Side-chain changes at the interface between a nanobody and NHP2-like protein 1

The starting design is a nanobody (VHH) of 122 residues, modelled with all three of its complementarity-determining regions (CDRs) against a surface of helices, loops and a strand on eukaryotic NHP2-like protein 1. All structures and outcomes described here are computed, and none has been tested by experiment.

The target sequence is: MTEADVNPKAYPLADAQLTKTLLDLVQQSCNYKQLRKGANEATKTLNRGISEFIVMAADAEPLEIILHLPLLCEDKNVPYVFVRSKQALGRACGVSRPVIACSVTIKEGSQLKPQIQSVQQSIERLLV

The starting nanobody sequence is: EVQLVESGGGLVQPGGSLRLSCAASGFRFVFAAMSWVRQAPGKGLEWVADIHIGRGETYYVDSVKGRFTISRDNAKKSLYLQMNSLRAEDTAVYYCARSSLGFFEPREIIHRGQGTLVTVSS

Folding the sequences together gives this model.
Amino acid sequence: MTEADVNPKAYPLADAQLTKTLLDLVQQSCNYKQLRKGANEATKTLNRGISEFIVMAADAEPLEIILHLPLLCEDKNVPYVFVRSKQALGRACGVSRPVIACSVTIKEGSQLKPQIQSVQQSIERLLV
Amino acid sequence: EVQLVESGGGLVQPGGSLRLSCAASGFRFVFAAMSWVRQAPGKGLEWVADIHIGRGETYYVDSVKGRFTISRDNAKKSLYLQMNSLRAEDTAVYYCARSSLGFFEPREIIHRGQGTLVTVSS
């Protein structure tokens, strides 16, 4: 993504600081077994009501393959956000391939709950 | 506890205007698709207007297109319906609602308020 020509449908888009926080939390979520990787896995967590929030990549090609996720998140009242790079998201997910969507999942008693709640608030502020 | 509180209803003459407001709390308002739903006397519920969070896309039932405008203020967690060129057939109780979009499931009201009465009469 160059020249700030990110597809306008990739909304809301995290800034650089929030992206760093998101990717760090995605990595920690993976380590705590609170992460599902891939657009199909993300869809399943939303339908099952076990998603804390969804991260998508704005450079998915074509972007349309993940655009059902914002609609589903709205129905399920789950925060969602785009980061610029599927490569960076893949690295945060602990895989050597691009990841275009992932879901941080609900885990009762999770040590990550405060960080998850903070990120949910930061995502919400993008829409104010 | 989810709360949706409507206001702004009243008696208005045909051709007049009203602005309905809804204050929301108890859910992630900024991440919810919101709707105005109305019930005319002796009739069922009718979905009047919807507004999405993503791209801010709106939908209107044909009978109100061009006359009604749905809008939201995410900072105030408020939903609005500007109603212009009102007609007698617009007389109804208007409900602020969080609704499913009907894309993945049959359309349904997830939460709604108590409603505000709009009467359009000479």

Residues are numbered sequentially along each chain, without an antibody numbering scheme. In CDR1, R28 lies against target N77 and P79, with a backbone hydrogen bond to N77 and a hydrogen bond to Q120, while binder V30 and F31 sit by target E124 and L127. In CDR2, I53 meets target E74 and Y80, and the nanobody's framework residue N74 hydrogen bonds to the backbone of target L127. In CDR3, R98 bonds to the backbone of target D75, and binder F103 and F104 rest on the target helix around L71. Each round alters the working design, meaning the best design so far, which at first is this one.

The first round makes the CDR2 change R55P, replacing an arginine that has no stable contact with the target. The variant outperforms the starting design in silico by a wide margin and becomes the working design. The proline rests against target Y11, and binder F103 gains contact with target H68. Proline rings pair well with aromatic side chains and also restrict the backbone, so the gain may reflect both a new contact and a better organized loop.

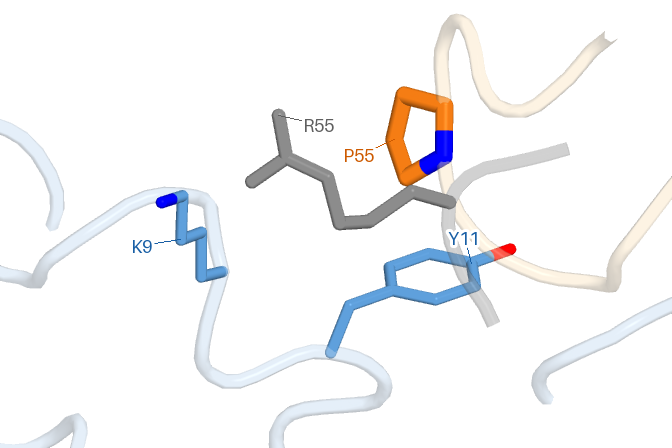
R55P is shown beside target K9 and Y11, with the old side chain in gray, the new one in orange and target residues in blue. Throughout, dashed lines are the polar contacts of just the one model drawn; the text follows the consensus of the predictions, so the two can differ.

In CDR1, F27L replaces a phenylalanine that only grazes target N77. The change is computed to be unfavorable and is dropped. Leucine grazes N77 in the same way, so the contacts do not explain the loss. The aromatic ring may instead support the shape of CDR1 from within the nanobody.

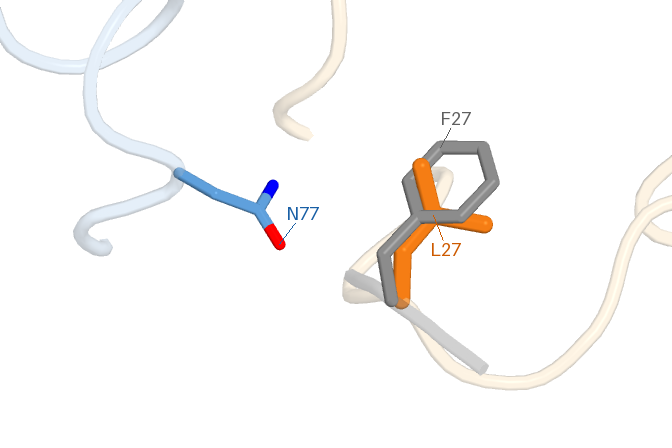
F27L is shown beside target N77.

The next round tries H52W in CDR2, where the histidine hydrogen bonds to target E74. This variant underperforms in silico, and the histidine stays. Tryptophan loses the bond and makes only marginal contact with target L71 and E74, suggesting that its larger ring finds no useful fit here.

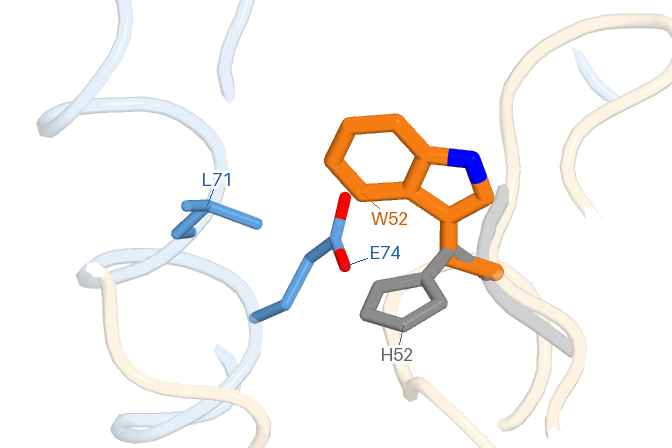
H52W is shown with target L71 and E74.

F31I alters the CDR1 residue that lies against target P79, Y80, I123, E124 and L127. The computed effect is neutral, and the working design keeps F31. Isoleucine gives up I123 and L127 but adds contact with target V78 and a backbone hydrogen bond to N77, while binder R28 settles against target E124. These gains plausibly offset the losses, allowing either hydrophobic side chain to serve this patch.

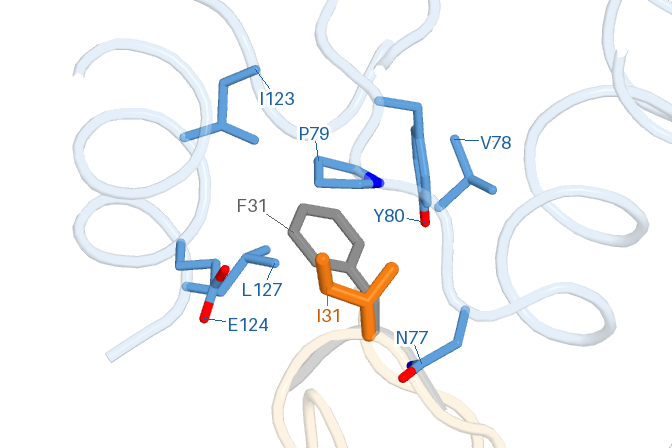
F31I is shown among target N77, V78, P79, Y80, I123, E124 and L127.

At the neighboring position, V30T replaces a valine in contact with target E124 and L127. It is computed to be unfavorable and is not retained. Threonine touches the same residues, but a salt bridge that binder R28 makes with target E124 in the working design is lost. Since threonine and valine are close in shape, the likely cause is the added hydroxyl, which suits the leucine surface less well and may disturb the arrangement around E124.

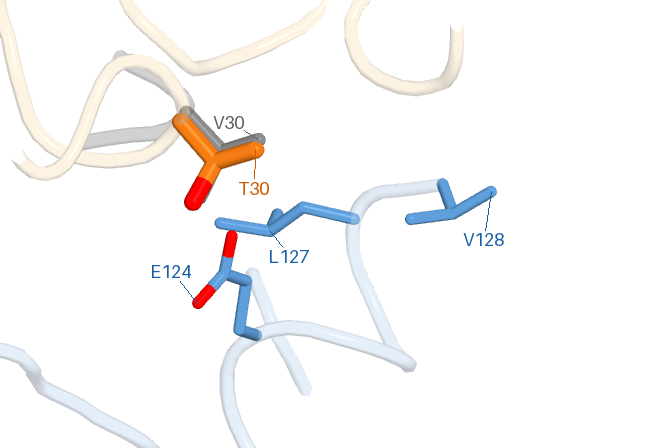
V30T is shown with target E124, L127 and V128.

P55E exchanges the CDR2 proline that rests on target Y11 for glutamate. In silico, the variant underperforms severely, so proline remains. Glutamate finds no lasting contact with the target. Losing both the ring contact and the backbone restraint would account for this, and the flexible arginine originally at this position was similarly unengaged.

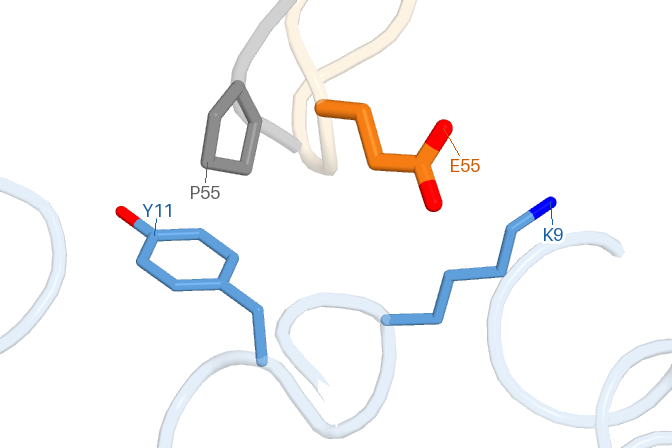
P55E is shown beside target K9 and Y11.

In CDR3, S100A removes the hydroxyl from a serine that lightly brushes target D75. The variant performs on a par with the working design in silico and is not adopted. Alanine brushes D75 just as lightly, which suggests that the hydroxyl contributes little in this background.

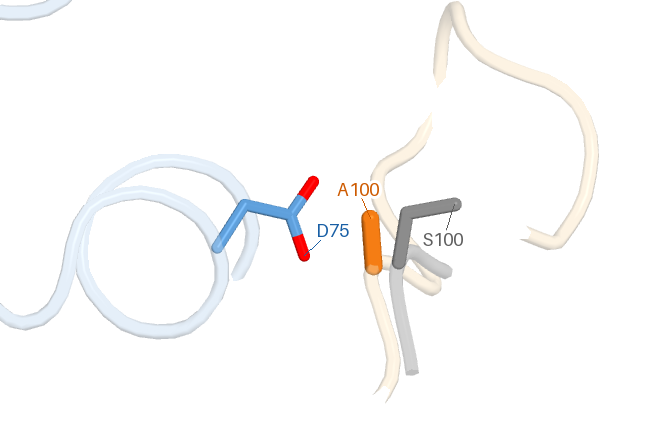
S100A is shown beside target D75.

I53V shortens a CDR2 side chain that now contacts target E74, Y80 and L127. The change is computed to be favorable and joins R55P in the working design. Valine keeps E74 and L127 but no longer reaches Y80, and the hydrogen bond from binder H52 to target E74 also disappears. These losses do not explain an improvement, although the smaller side chain may let the loop sit with less strain.

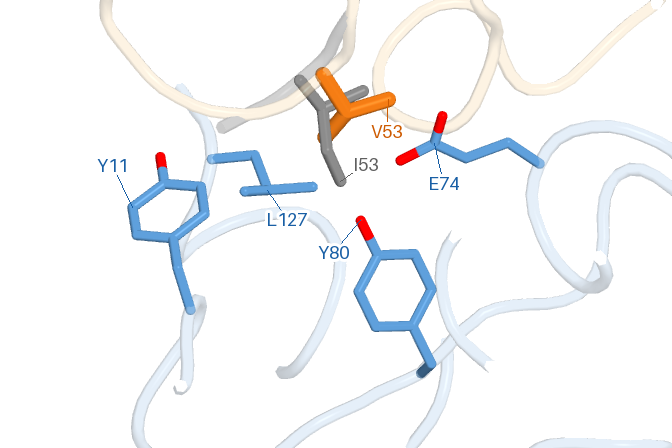
I53V is shown with target Y11, E74, Y80 and L127.

In the updated working design, binder S100 hydrogen bonds to target D75, and S100Y puts an aromatic ring in its place. The result is computed to be strongly unfavorable, and serine is kept. Tyrosine lies against D75 without the hydrogen bond, and binder R98 loses a bond to the backbone of target E74. The ring probably crowds a place where CDR3 runs close to the target helix.

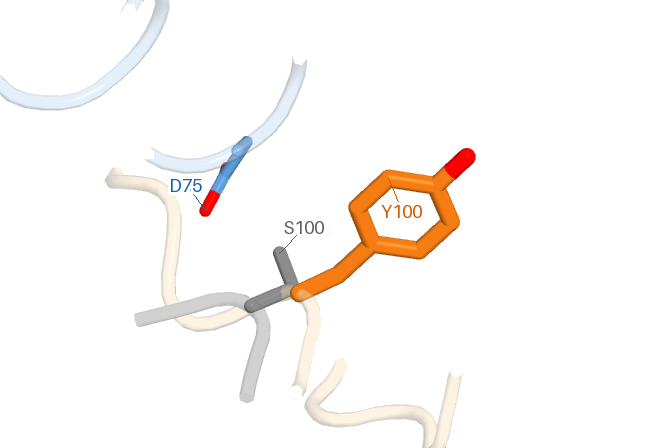
S100Y is shown beside target D75.

Further along CDR3, F103L replaces the phenylalanine that rests on target H68 and L71. The computed outcome is essentially unchanged, leaving F103 in place. Leucine contacts the same residues, so a hydrophobic side chain appears sufficient here, even without an aromatic ring.

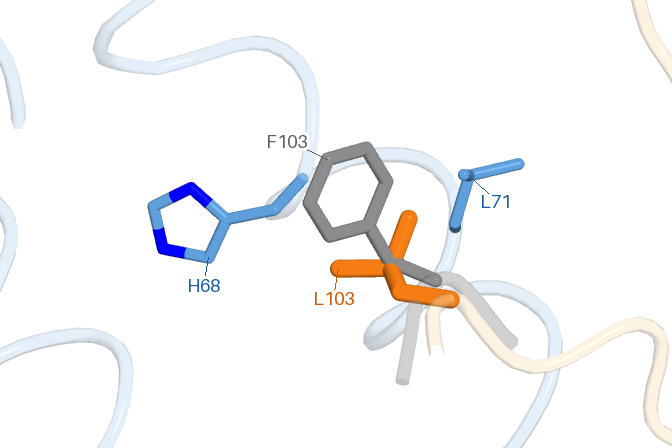
F103L is shown with target H68 and L71.

S100H substitutes histidine for the serine bonded to target D75. The variant underperforms in silico and is set aside. Histidine both touches D75 and hydrogen bonds to it, and binder F104 gains contact with target L71 and L72, yet binder R98 again loses its bond to the target E74 backbone. Taken with the alanine and tyrosine results, this suggests that small size matters more at position 100 than the ability to hydrogen bond.

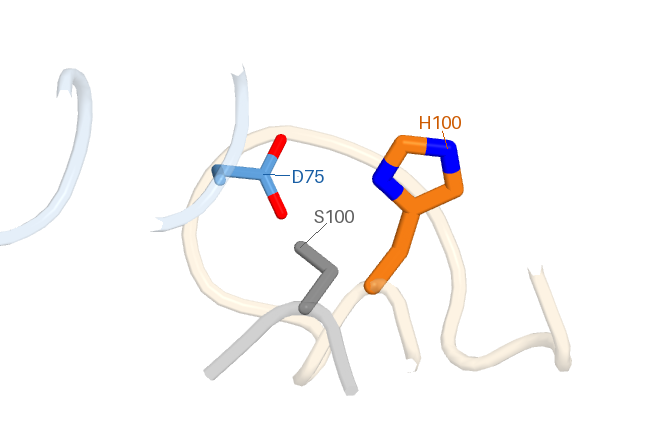
S100H is shown beside target D75.

H52R/G54R places two arginines in CDR2. Beforehand, H52 makes only glancing contact with target L71 and E74, as does G54 with target Y11. The pair outperforms the working design in silico, and both changes are carried forward. R52 merely skims target L71, whereas R54 lies along target K9 and Y11. The long arginine side chain can pack well against a tyrosine ring, which offers a possible reason, but neither change is tested alone and the gain belongs to the pair.

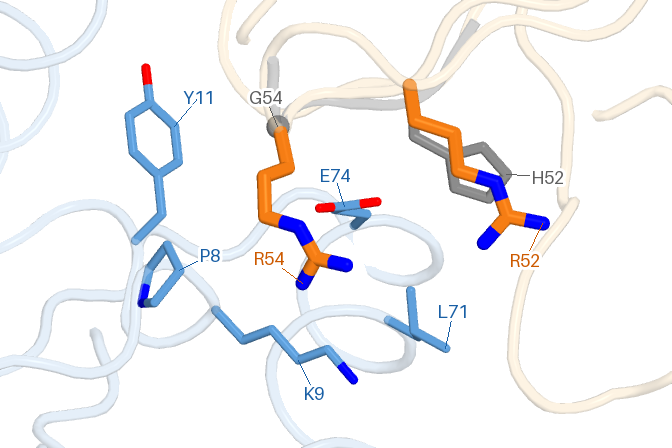
H52R/G54R is shown with target P8, K9, Y11, L71 and E74.

F27N puts a small polar residue in place of the CDR1 phenylalanine at the fringe of target N77. This is computed to be highly unfavorable, and F27 stays. Asparagine is equally peripheral, but binder R28 loses its backbone bond to target N77 and its salt bridge to E124, and binder F31 leaves target Y80. New hydrogen bonds from binder A33 and R52 to the backbones of target E74 and L71, respectively, do not compensate. As with leucine, the result fits a role for the phenylalanine in holding its CDR1 neighbors in position.

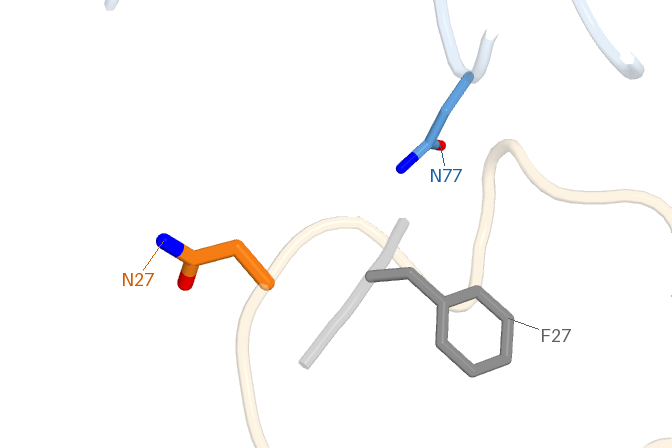
F27N is shown beside target N77.

V30L enlarges the valine that meets target E124 and L127. The variant is level with the working design in silico, so valine is retained. Leucine keeps both contacts. Elsewhere, binder R52 gains contact with target L71 and a salt bridge to E74, and binder L101 gains a backbone hydrogen bond to target D75, while binder R98 loses its bond to the target E74 backbone. Position 30 seems to have room for a somewhat larger nonpolar group.

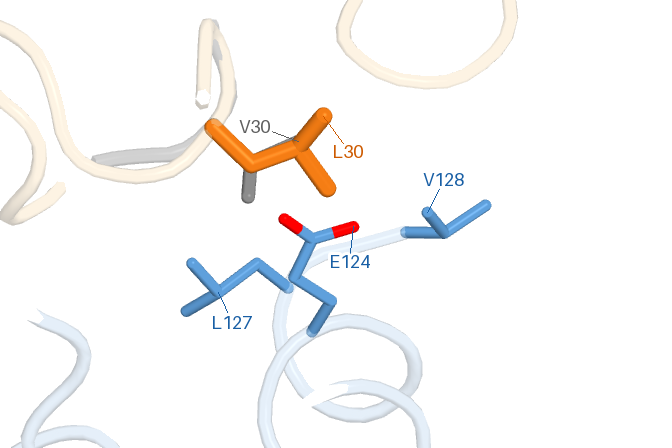
V30L is shown with target E124, L127 and V128.

P55I replaces the proline on target Y11 with a branched hydrophobic residue. It underperforms heavily in silico and is discarded. Isoleucine scarcely reaches Y11, binder V53 loses target E74 and L127, and binder R54 trades target K9 for L127. A new salt bridge from binder R52 to target E74 does not make up the difference. Hydrophobicity alone thus appears insufficient, and the disturbance of the neighbors supports the idea that proline sets the shape of CDR2.

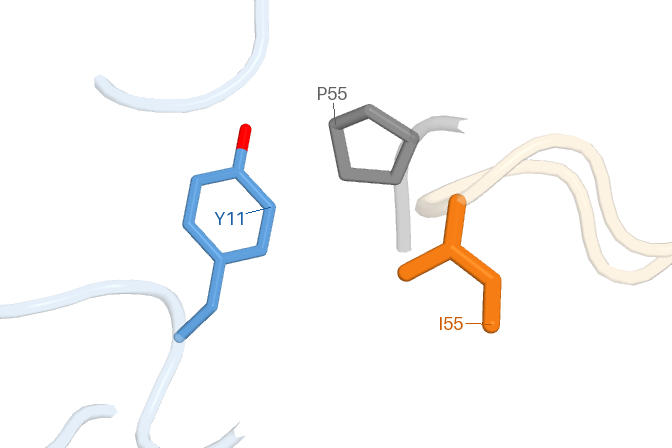
P55I is shown beside target Y11.

V30T/R54G alters both the valine on target E124 and L127 and the arginine on target K9 and Y11. The combination is computed to be unfavorable, and neither change is kept. Threonine retains the valine's contacts and adds a hydrogen bond to E124, while glycine only brushes Y11. Binder R52 gains target L71 and a salt bridge to E74, but binder R28 loses its salt bridge and R98 its bond to the target E74 backbone. Because V30T was unfavorable alone in an earlier background, this round cannot establish the cost of removing R54.

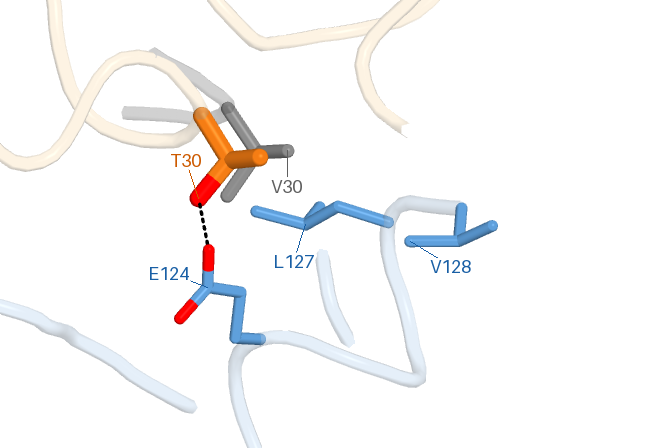
The V30T change of this pair is shown with target E124, L127 and V128.

V30E introduces glutamate at the same CDR1 position, where valine contacts target E124 and L127. The variant underperforms by a large margin in silico and is rejected. Its placement on the target cannot be predicted reliably, so no new contacts can be assigned. Repulsion from E124 and the cost of placing a charge against L127 are plausible causes, in keeping with the threonine and leucine results.

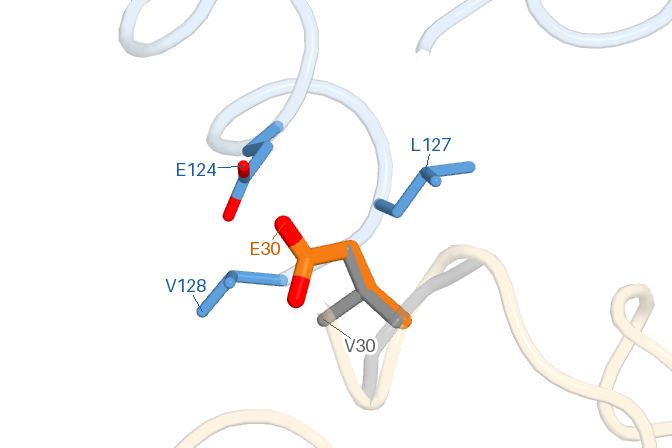
V30E is shown with target E124, L127 and V128, with the variant superimposed on the earlier design's pose.

In CDR3, S100H/G102I replaces the serine bonded to target D75 and a glycine that just reaches target L71. Together the changes are computed to be strongly unfavorable, and the working design stands. The nanobody shifts on the target, with H100 contacting target L71, E74 and D75 and bonding to D75, and I102 contacting target P70 and L71 and making a backbone bond to E74. Binder R28 and L101 also gain hydrogen bonds, but binder F31, V53 and R54 lose target E124, E74 and K9, respectively. Added bulk in CDR3 seems to win local contacts at the expense of the other loops. S100H alone was less damaging, though in an earlier background, so the share due to G102I is uncertain.

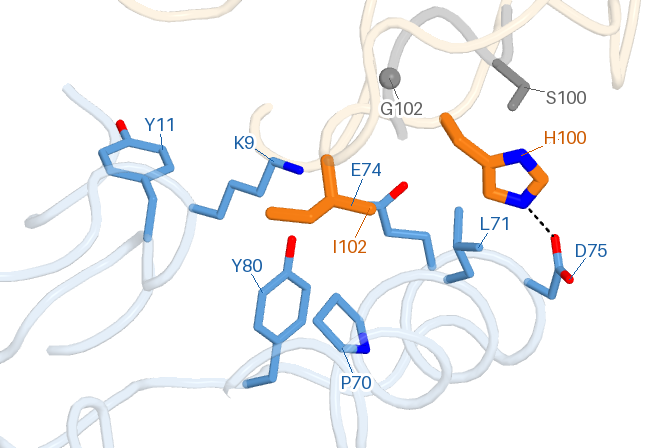
S100H/G102I is shown with target K9, Y11, P70, L71, E74, D75 and Y80, with the previous binder superimposed on the new pose.

The best design overall carries H52R/I53V/G54R/R55P, all in CDR2. It greatly outperforms the starting design in silico, and its interface is predicted with confidence.

Its sequence is: EVQLVESGGGLVQPGGSLRLSCAASGFRFVFAAMSWVRQAPGKGLEWVADIRVRPGETYYVDSVKGRFTISRDNAKKSLYLQMNSLRAEDTAVYYCARSSLGFFEPREIIHRGQGTLVTVSS

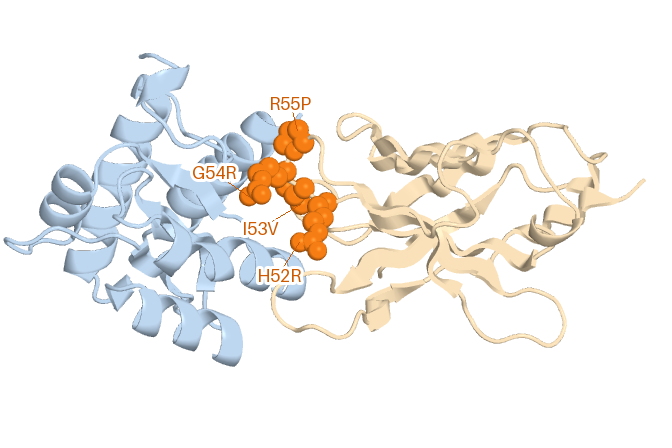
The whole final complex is shown with the target in pale blue, the binder in pale orange and the side chains that differ from the start as orange spheres.

The predictions favor a binder that covers the target patch of P79, Y80, I123, E124 and L127 with nonpolar CDR1 side chains: valine or leucine at position 30, and phenylalanine or isoleucine at 31. Beside them, binder R28 links target N77 and E124, and phenylalanine is preferred at binder position 27 despite hardly meeting the target. In CDR2, the clearest preference is for proline at 55 against target Y11, with valine favored over isoleucine at 53 and arginines at 52 and 54 favored as a pair. Along the target helix from H68 to D75, the predictions favor a small residue at binder position 100 and accept phenylalanine or leucine at 103. Binder R98 and N74 hydrogen bond to the target backbone, although, like R28, they are never varied.

The changes to avoid, on these predictions, are polar or acidic residues at binder position 30, smaller replacements for F27, tryptophan at 52, loss of the proline at 55 and bulky rings at 100. Additional contacts alone do not ensure stronger predicted binding, particularly when they displace those that the rest of the binder already makes.